A tryptophan in a loop is the most distinctive residue of this site on Thioredoxin domain-containing protein 12-like, from Petromyzon marinus. The site also takes in tyrosine-bearing loops and a leucine-rich helix.

Target sequence: MRGAVLLFLLLGLLAASEARKKRSKGDGFGEHIDWVPTLETALEKAKASGKPIMLVLHKDWCPRCQDLKPQISGSTKIYRMSGDFVMVQTEEDPQGDQFALDGHYAPRILFLHPNGQVMKEVYNKSAHQYKYYYSLSKQIEESMDKAKELAYREL

Starting minibinder, 69 residues: MTLEELAEEFARLWDEVSDGPIPDEEMRRFLALARAIVAGDVEAAEEYLREVREIVRRRREARRREARQ

A model of the two together, with the target as the first chain:
Amino acid sequence: MRGAVLLFLLLGLLAASEARKKRSKGDGFGEHIDWVPTLETALEKAKASGKPIMLVLHKDWCPRCQDLKPQISGSTKIYRMSGDFVMVQTEEDPQGDQFALDGHYAPRILFLHPNGQVMKEVYNKSAHQYKYYYSLSKQIEESMDKAKELAYREL
Amino acid sequence: MTLEELAEEFARLWDEVSDGPIPDEEMRRFLALARAIVAGDVEAAEEYLREVREIVRRRREARRREARQ
């Protein structure tokens, strides 16, 4: 009994570590949100539209990343505000020190200016060690409000 | 240790780190241990287990410091 459960855990983690599949546009973060396919596409669209970017970095092997999915997909406020952002979710870590200011970990949510610069001051105010780790929709909503304020004050 | 004992220890340690965000470097250590166990390589698994135990020890210390604040 325990042997089969333990084998399932190990094989499941190994399989998830080879994640190279995107099952759908939202990959569980909500298909009603207009997710763009890559950070590169997000940067192009942000530059063209003047919208800030909400970047969700996640991994299949990460349990807290799976918990984050219903927090995003289930929030009416996140959905409403998503129209003011270029929304992107990806398992691919972006290159550049600005994307990992407090380390390389999953999950992370980063907000970017339309020019692609990370809004370092937009972070989860309830966090301790991992400033860009969010676990609740309300925490994300607060940061989306702040990111909107910063990005749209230039207009 | 037996392979079953290694797998049981893996599960206990994994439960402890997976309650929050997971750094990429820590995950690489857990994956190395998992691969060694699945391969039946007890010697490699025991070596990787020492590294994974250190990860969990450091997290326990960090939690204790945080709780004092």

All structures and outcomes here come from computed predictions of the interface, not from measurements. Each variant is made from the current lead, the best design so far, and compared with it. Target residues are marked as such, and all others belong to the binder.

## Variant 1

Q: Loop residue I22 rests on target W61 and shares a backbone hydrogen bond with target A106, while L31 in helix 2 touches target S17. What do I22→V and L31→M do?

A: The variant is predicted to bind worse and is dropped. V22 keeps the same partners and M31 adds target L13 and L14, but V38 leaves target L10. Valine may cover the tryptophan less fully, though either mutation could be responsible.

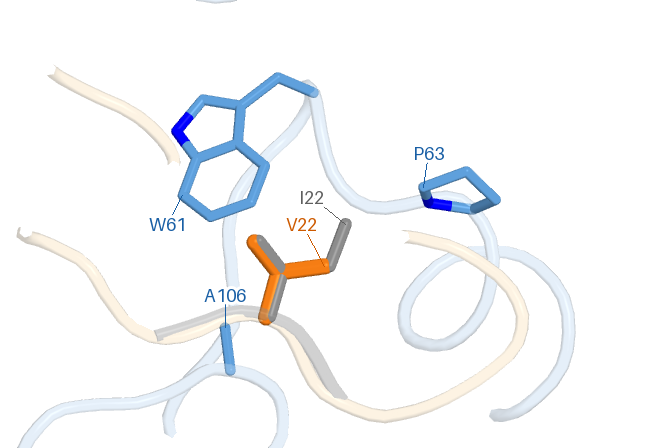
I22→V beside target W61, P63 and A106, with the old side chain gray, the new one orange and target residues blue. Only one of the repeated predictions is pictured each time, with dashes for its possible hydrogen bonds; the description keeps to bonds found in a majority of the models.

## Variant 2

Q: R59 in helix 3 has no consistent contact with the target. How does R59→K fare?

A: The prediction is essentially unchanged, so the starting design stays. K59 hydrogen-bonds to target Y130, but that bond may do little more than replace one to water.

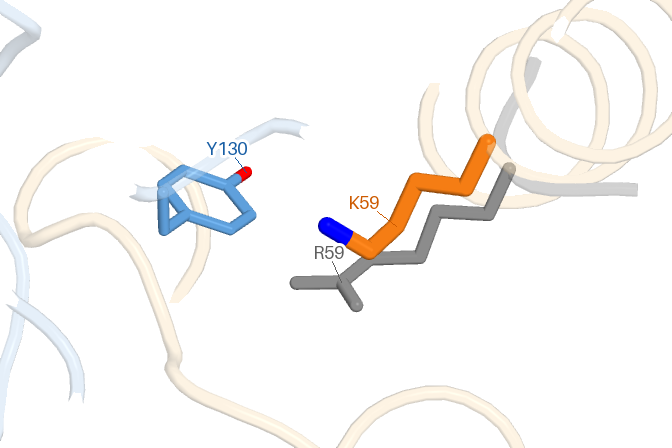
R59→K with target Y130.

## Variant 3

Q: P23 in the loop lies against target Y105 and Y130. What follows from P23→L?

A: The modelled interface improves, and this becomes the current lead. L23 contacts target G103, H104 and Y105, and W14 gains target L9. Replacing the rigid proline probably lets this position fit more closely along the target's loop.

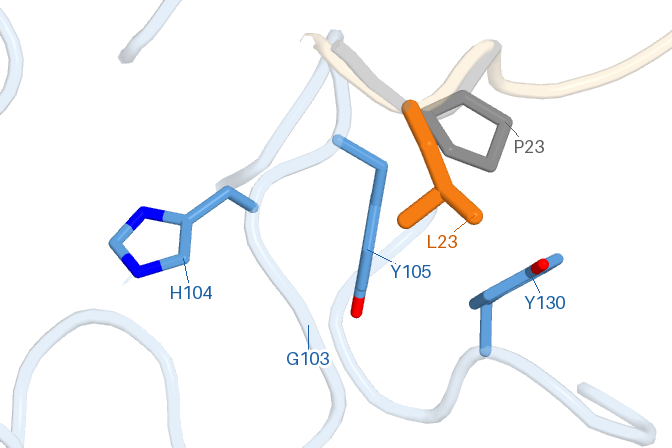
P23→L with target G103, H104, Y105 and Y130.

## Variant 4

Q: Loop residue D19 grazes target R64, and I37 in helix 2 meets target L10. What about D19→E with I37→L?

A: Predicted binding is about the same, and neither is kept. E19 only brushes target R64 and Y133, L37 still meets target L10, and W14 loses target L9. Both mutations preserve the side chain's character, which may explain the indifference.

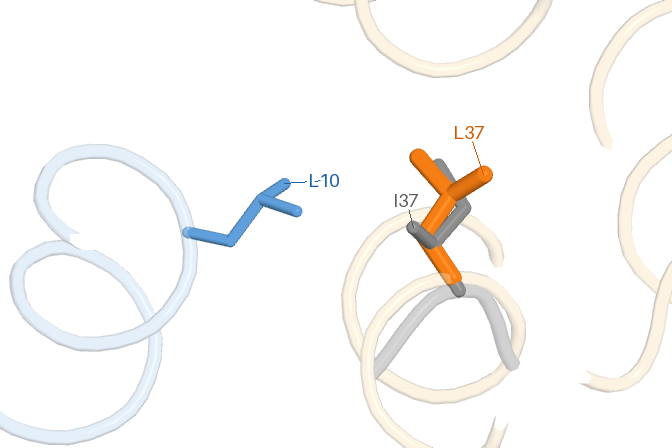
I37→L with target L10.

## Variant 5

Q: S18 in helix 1 touches target P63 and has a backbone hydrogen bond to target R64. D24 in helix 2 sits against target H104, near the like charge of target D93. What do S18→I and D24→K do?

A: The modelled interface deteriorates sharply, and the current lead stands. I18 keeps its partners. K24 forms a salt bridge with target D93 and retains a backbone bond to target H104, but stops packing against it, while F10 and W14 leave target L9. Lost packing or added bulk at position 18 may outweigh the charge pairing.

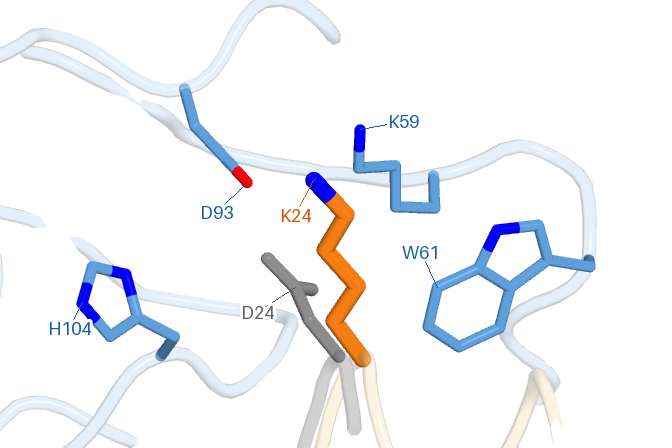
D24→K with target K59, W61, D93 and H104.

## Variant 6

Q: E8 in helix 1 forms a salt bridge with target R2, and loop residue G20 skims target R64 and Y133. How do E8→D and G20→A fare?

A: The pair is computed to be strongly unfavorable and is discarded. The salt bridge disappears, A20 makes only glancing contact, and the binder shifts, losing helix 1 contacts with target L6, L9 and L13. Aspartate may be too short, or the loop may need glycine's flexibility.

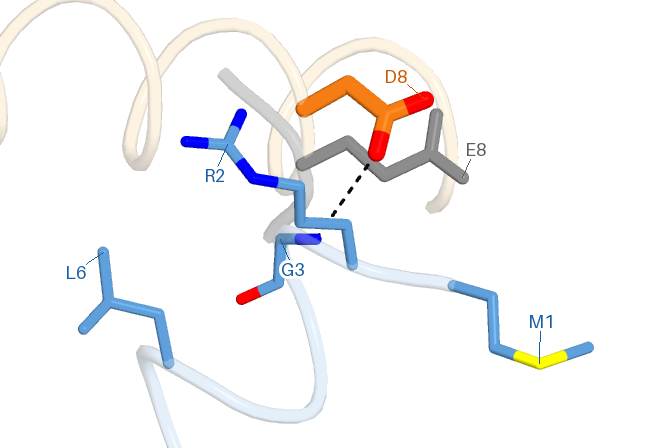
E8→D with target M1, R2, G3 and L6.

## Variant 7

Q: S18 lies against target P63, and A34 in helix 2 against target L14. What happens with S18→Q and A34→G?

A: This variant is predicted to bind far worse and is set aside. Q18 keeps the backbone bond to target R64 but leaves target P63, and G34 scarcely reaches target L10 and L14. Position 18 may suit a small residue, and glycine may also loosen helix 2.

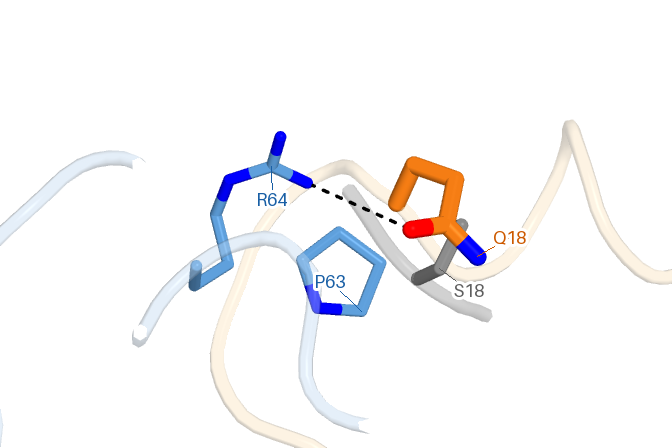
S18→Q with target P63 and R64.

## Variant 8

Q: F10 in helix 1 nestles among target L9, L10 and L13, and M27 in helix 2 touches target W61. What do F10→L and M27→R bring?

A: Together they are computed to be about neutral, and neither is retained. The new leucine keeps target L10 and L13, while R27 stays on target W61 and hydrogen-bonds to the backbone of target L13. W14 loses target P63 and A34 loses target L14, so gains and losses may cancel.

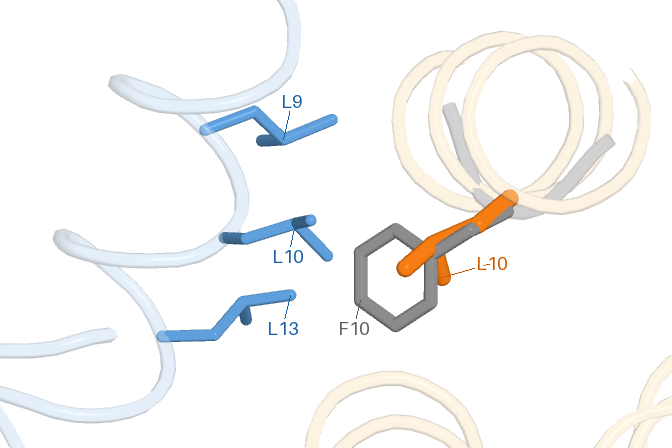
F10→L with target L9, L10 and L13.

## Variant 9

Q: D24 touches target H104 close to the acidic target D93, and E66 in helix 3 just brushes target Q129. What is the effect of D24→Y and E66→A?

A: The variant is predicted to bind better and becomes the current lead. Y24 packs against target K59, W61, D93, H104, Y105 and A106, and hydrogen-bonds to target D93 and R108. A66 has no stable partner. The binder shifts, and E8 trades its salt bridge for bonds to the target's N-terminal backbone. Tyrosine plausibly fills a pocket while relieving repulsion, though this pair alone cannot separate the two mutations.

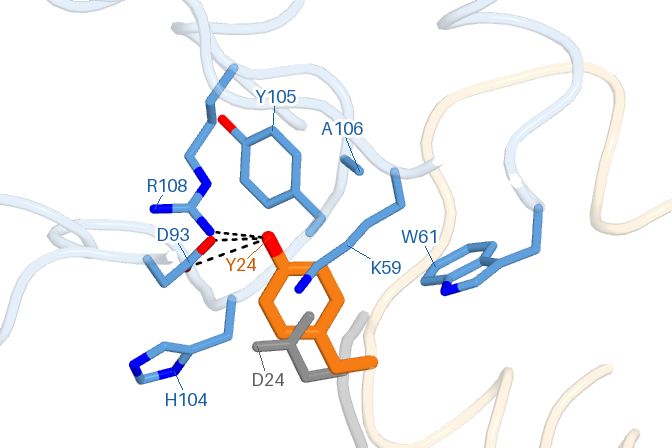
D24→Y with target K59, W61, D93, H104, Y105, A106 and R108.

## Variant 10

Q: L31 now rests on target L14. What does L31→F do?

A: The modelled interface is about as good as before, so leucine stays. F31 keeps target L14 and adds target L10 and W61. The contacts do not explain why this wider reach brings no gain.

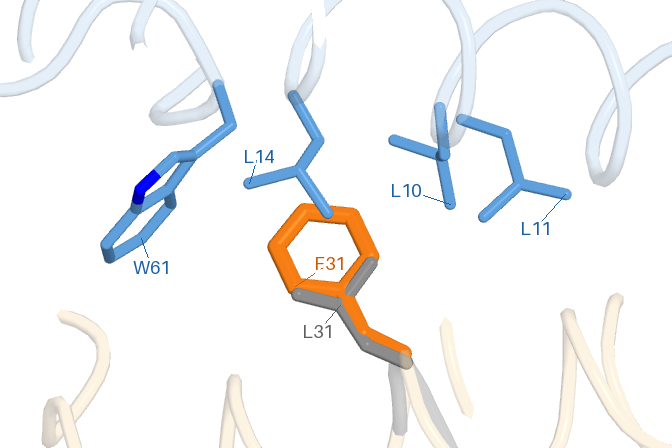
L31→F with target L10, L11, L14 and W61.

## Variant 11

Q: F10 now contacts target L6, L7 and L10, and I22 remains on target W61. How do F10→L and I22→L fare?

A: Predicted binding is far worse, and both are rejected. Position 10 retains only target L10, A7 leaves target G3, and E8 loses its bonds to target M1 and R2. L22 keeps its partners. F10→L is tolerated in variant 8, alongside M27→R, so the ring may matter more in this pose, or leucine's shape may fit position 22 poorly.

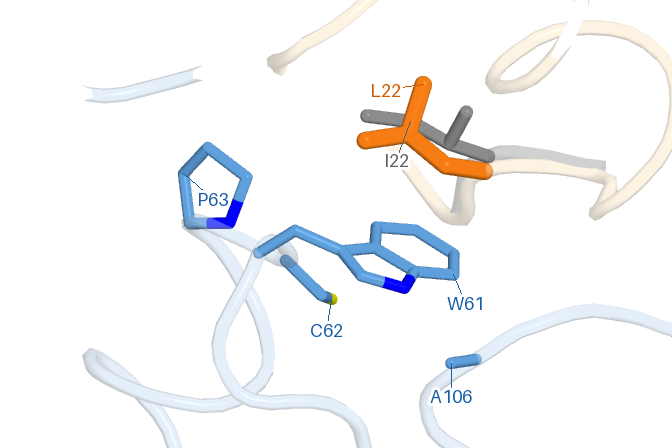
I22→L with target W61, C62, P63 and A106.

## Variant 12

Q: L23 lies on target Y105 and Y130, while Y24 sits by target W61 and bonds to target D93 and R108. What follows from L23→P and Y24→D?

A: Restoring these starting residues is computed to be highly unfavorable, and the current lead holds. P23 makes only faint contacts, D24 again faces the like charge of target D93, and the binder shifts. Since A66 is still present, the earlier gains probably rest mainly on positions 23 and 24.

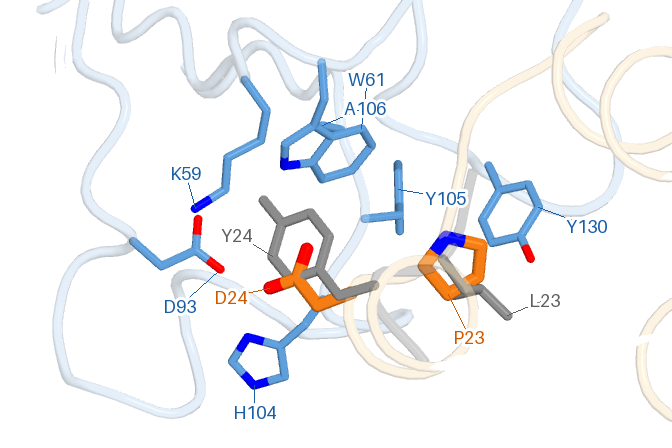
Y24→D and L23→P with target residues including W61, D93, H104, Y105 and Y130.

## Variant 13

Q: E8 bonds to the backbone of target M1, R2 and G3, and loop residue P21 sits among target Y105, Y130 and Y133. What do E8→I and P21→W do?

A: The modelled interface deteriorates, so neither carries forward. In a shifted pose, I8 touches target R2 and L6, and W21 exchanges target Y105 for target Q129. The cost may lie in the lost hydrogen bonds, or in a ring too large for the tyrosine cluster.

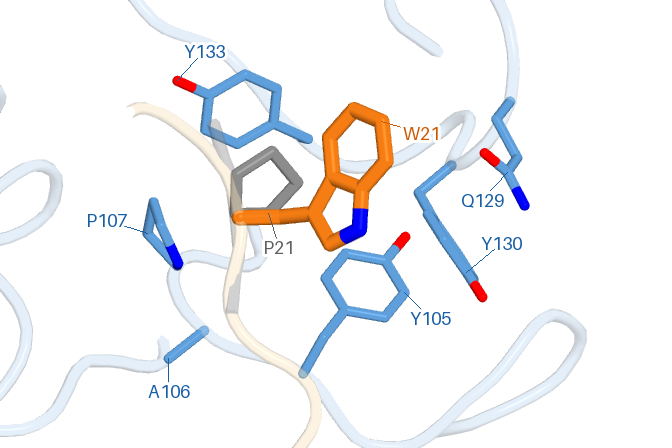
P21→W with target Y105, A106, P107, Q129, Y130 and Y133.

## Variant 14

Q: I22 lays its branched side chain against target W61. What happens with I22→Q alone?

A: The mutation is computed to be unfavorable, and isoleucine stays. Q22 keeps the existing contacts and adds target C62 and P63, but the binder moves and E8 loses its bonds to target M1 and R2. A polar amide probably suits this nonpolar patch less well, despite touching more of it.

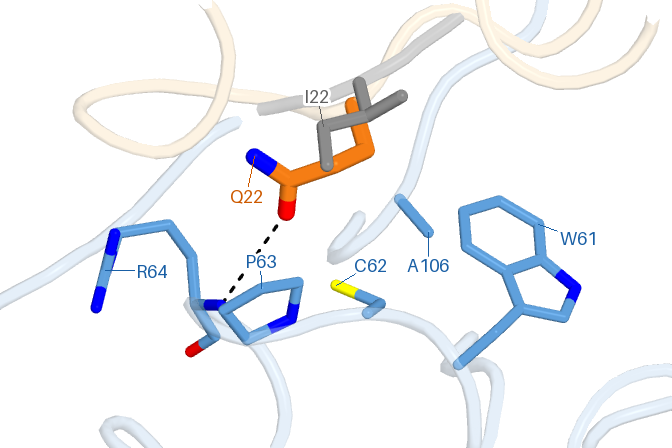
I22→Q with target W61, C62, P63, R64 and A106.

## Variant 15

Q: Y24 hydrogen-bonds to target D93 and R108, and R35 in helix 2 grazes target L11 and L14. How do Y24→F and R35→M fare?

A: The variant is predicted to bind worse and is not kept. F24 preserves the ring's packing and the backbone bond but loses the side-chain hydrogen bonds, while M35 merely skims target L11. The missing hydroxyl is the likelier cause, although R35→M may contribute.

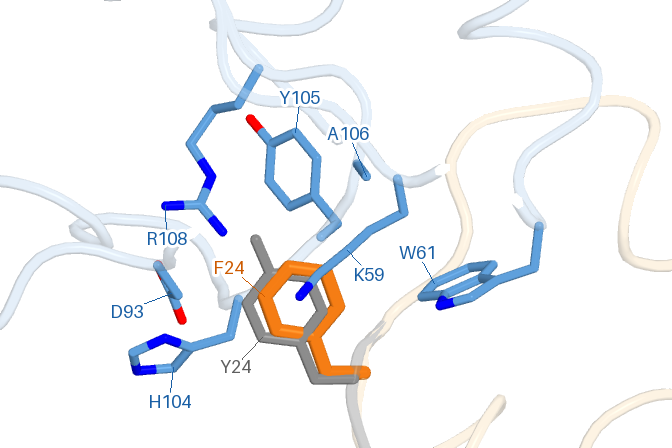
Y24→F with target residues including W61, D93, H104 and R108.

## Variant 16

Q: A11 in helix 1 lightly touches target R2, G3 and L6, and A34 now rests on target L11. What comes of A11→I with A34→G?

A: The modelled interface deteriorates, leaving the current lead in place. Neither new residue makes firm contact, and E8 loses its bonds to target R2 and G3. Both variants with G34 fare poorly, consistent with a cost for glycine in a helix, but neither isolates it.

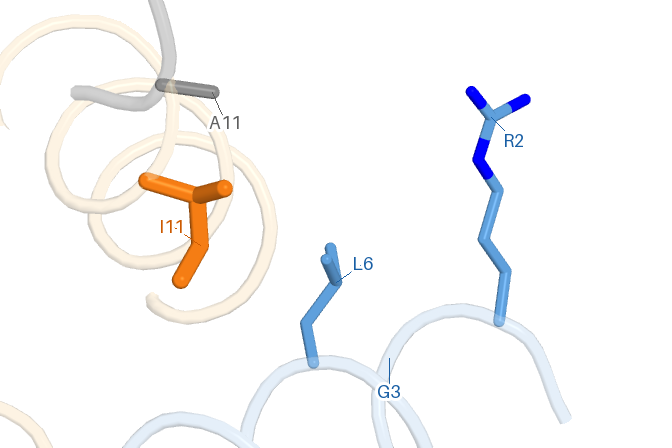
A11→I with target R2, G3 and L6.

## Variant 17

Q: D15 in helix 1 forms a salt bridge with target R2. What does D15→S do?

A: Predicted binding hardly changes, and D15 remains. S15 has no lasting contact, but the binder shifts and E8 takes over the salt bridge with target R2, which may compensate.

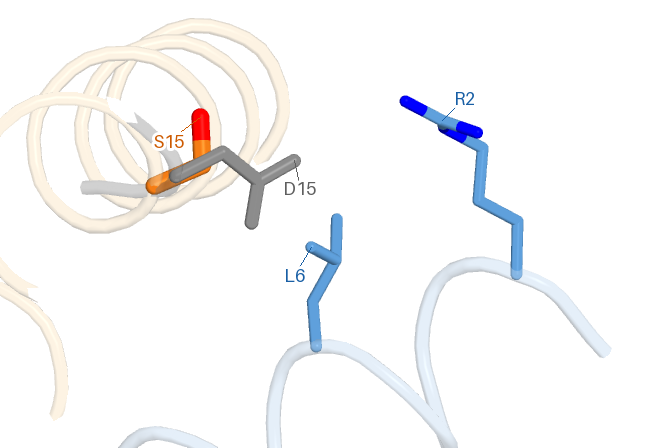
D15→S with target R2 and L6.

## Variant 18

Q: L23 contacts target Y105 and Y130. How does L23→M fare?

A: The mutation is computed to be roughly neutral, so leucine is retained. M23 keeps those partners and adds target G103 and H104. Either flexible, nonpolar side chain seems to cover this surface adequately.

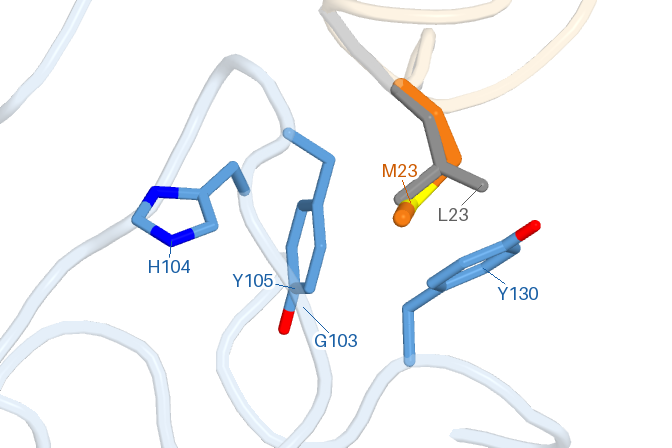
L23→M with target G103, H104, Y105 and Y130.

## Variant 19

Q: In helix 3, R59 just reaches target Y130, and A62 brushes target Q129. What do R59→K and A62→E do?

A: The modelled interface improves, and both mutations are kept. K59 and E62 each hydrogen-bond to target Y130, and A66 settles against target H128. R59→K alone is neutral in variant 2, on an earlier lead, so the gain may come from E62 or from the pairing. Opposite charges one helical turn apart could hold each other in position.

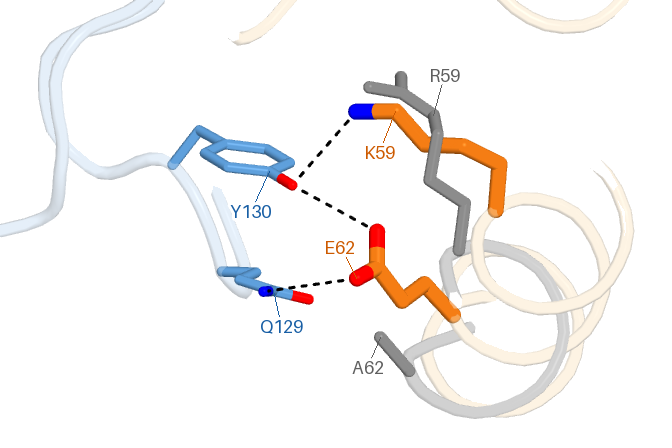
A62→E and R59→K with target Q129 and Y130.

## What the target wants

Variant 19 is the best design overall and is predicted to bind far better than the start. It carries P23→L, D24→Y, R59→K, A62→E and E66→A.

Final sequence: MTLEELAEEFARLWDEVSDGPILYEEMRRFLALARAIVAGDVEAAEEYLREVREIVRRKREERRRAARQ

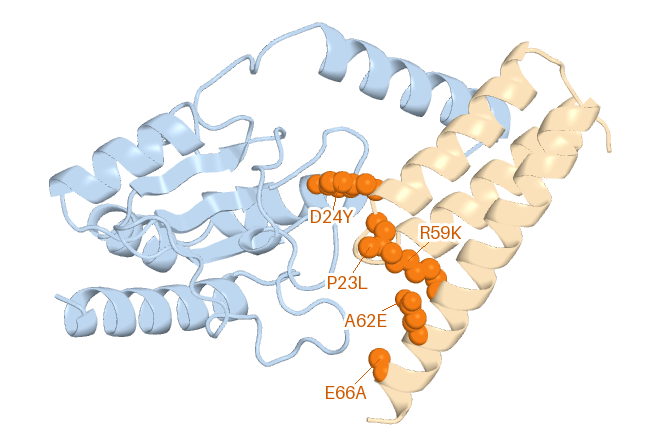
The whole final complex, with the target pale blue, the binder pale orange and side chains that differ from the start as orange spheres.

The predictions favor a binder anchored around target W61, with backbone hydrogen bonds from positions 22 and 24 to target A106 and H104. Tyrosine is preferred at 24, where its ring packs broadly and its hydroxyl reaches target D93 and R108. Isoleucine fares best of the residues tried at 22, and leucine or methionine suits 23. The best design also retains the compact P21 among the target's tyrosines and the small S18 against target P63.

Along the target's leucine-rich helix, the predictions favor a nonpolar face, here F10, W14, L31, A34, I37 and V38, with glutamate at 8 reaching the target's N-terminus. On helix 3, they favor lysine at 59 together with glutamate at 62, both bonding to target Y130.

The models argue against a charge at 24, proline at 23 and glutamine at 22. Less certainly, because these mutations come only in pairs, they disfavor larger residues at 11, 18, 20 and 21, replacing the glutamate at 8, and glycine at 34. An added contact or salt bridge does not by itself ensure better predicted binding.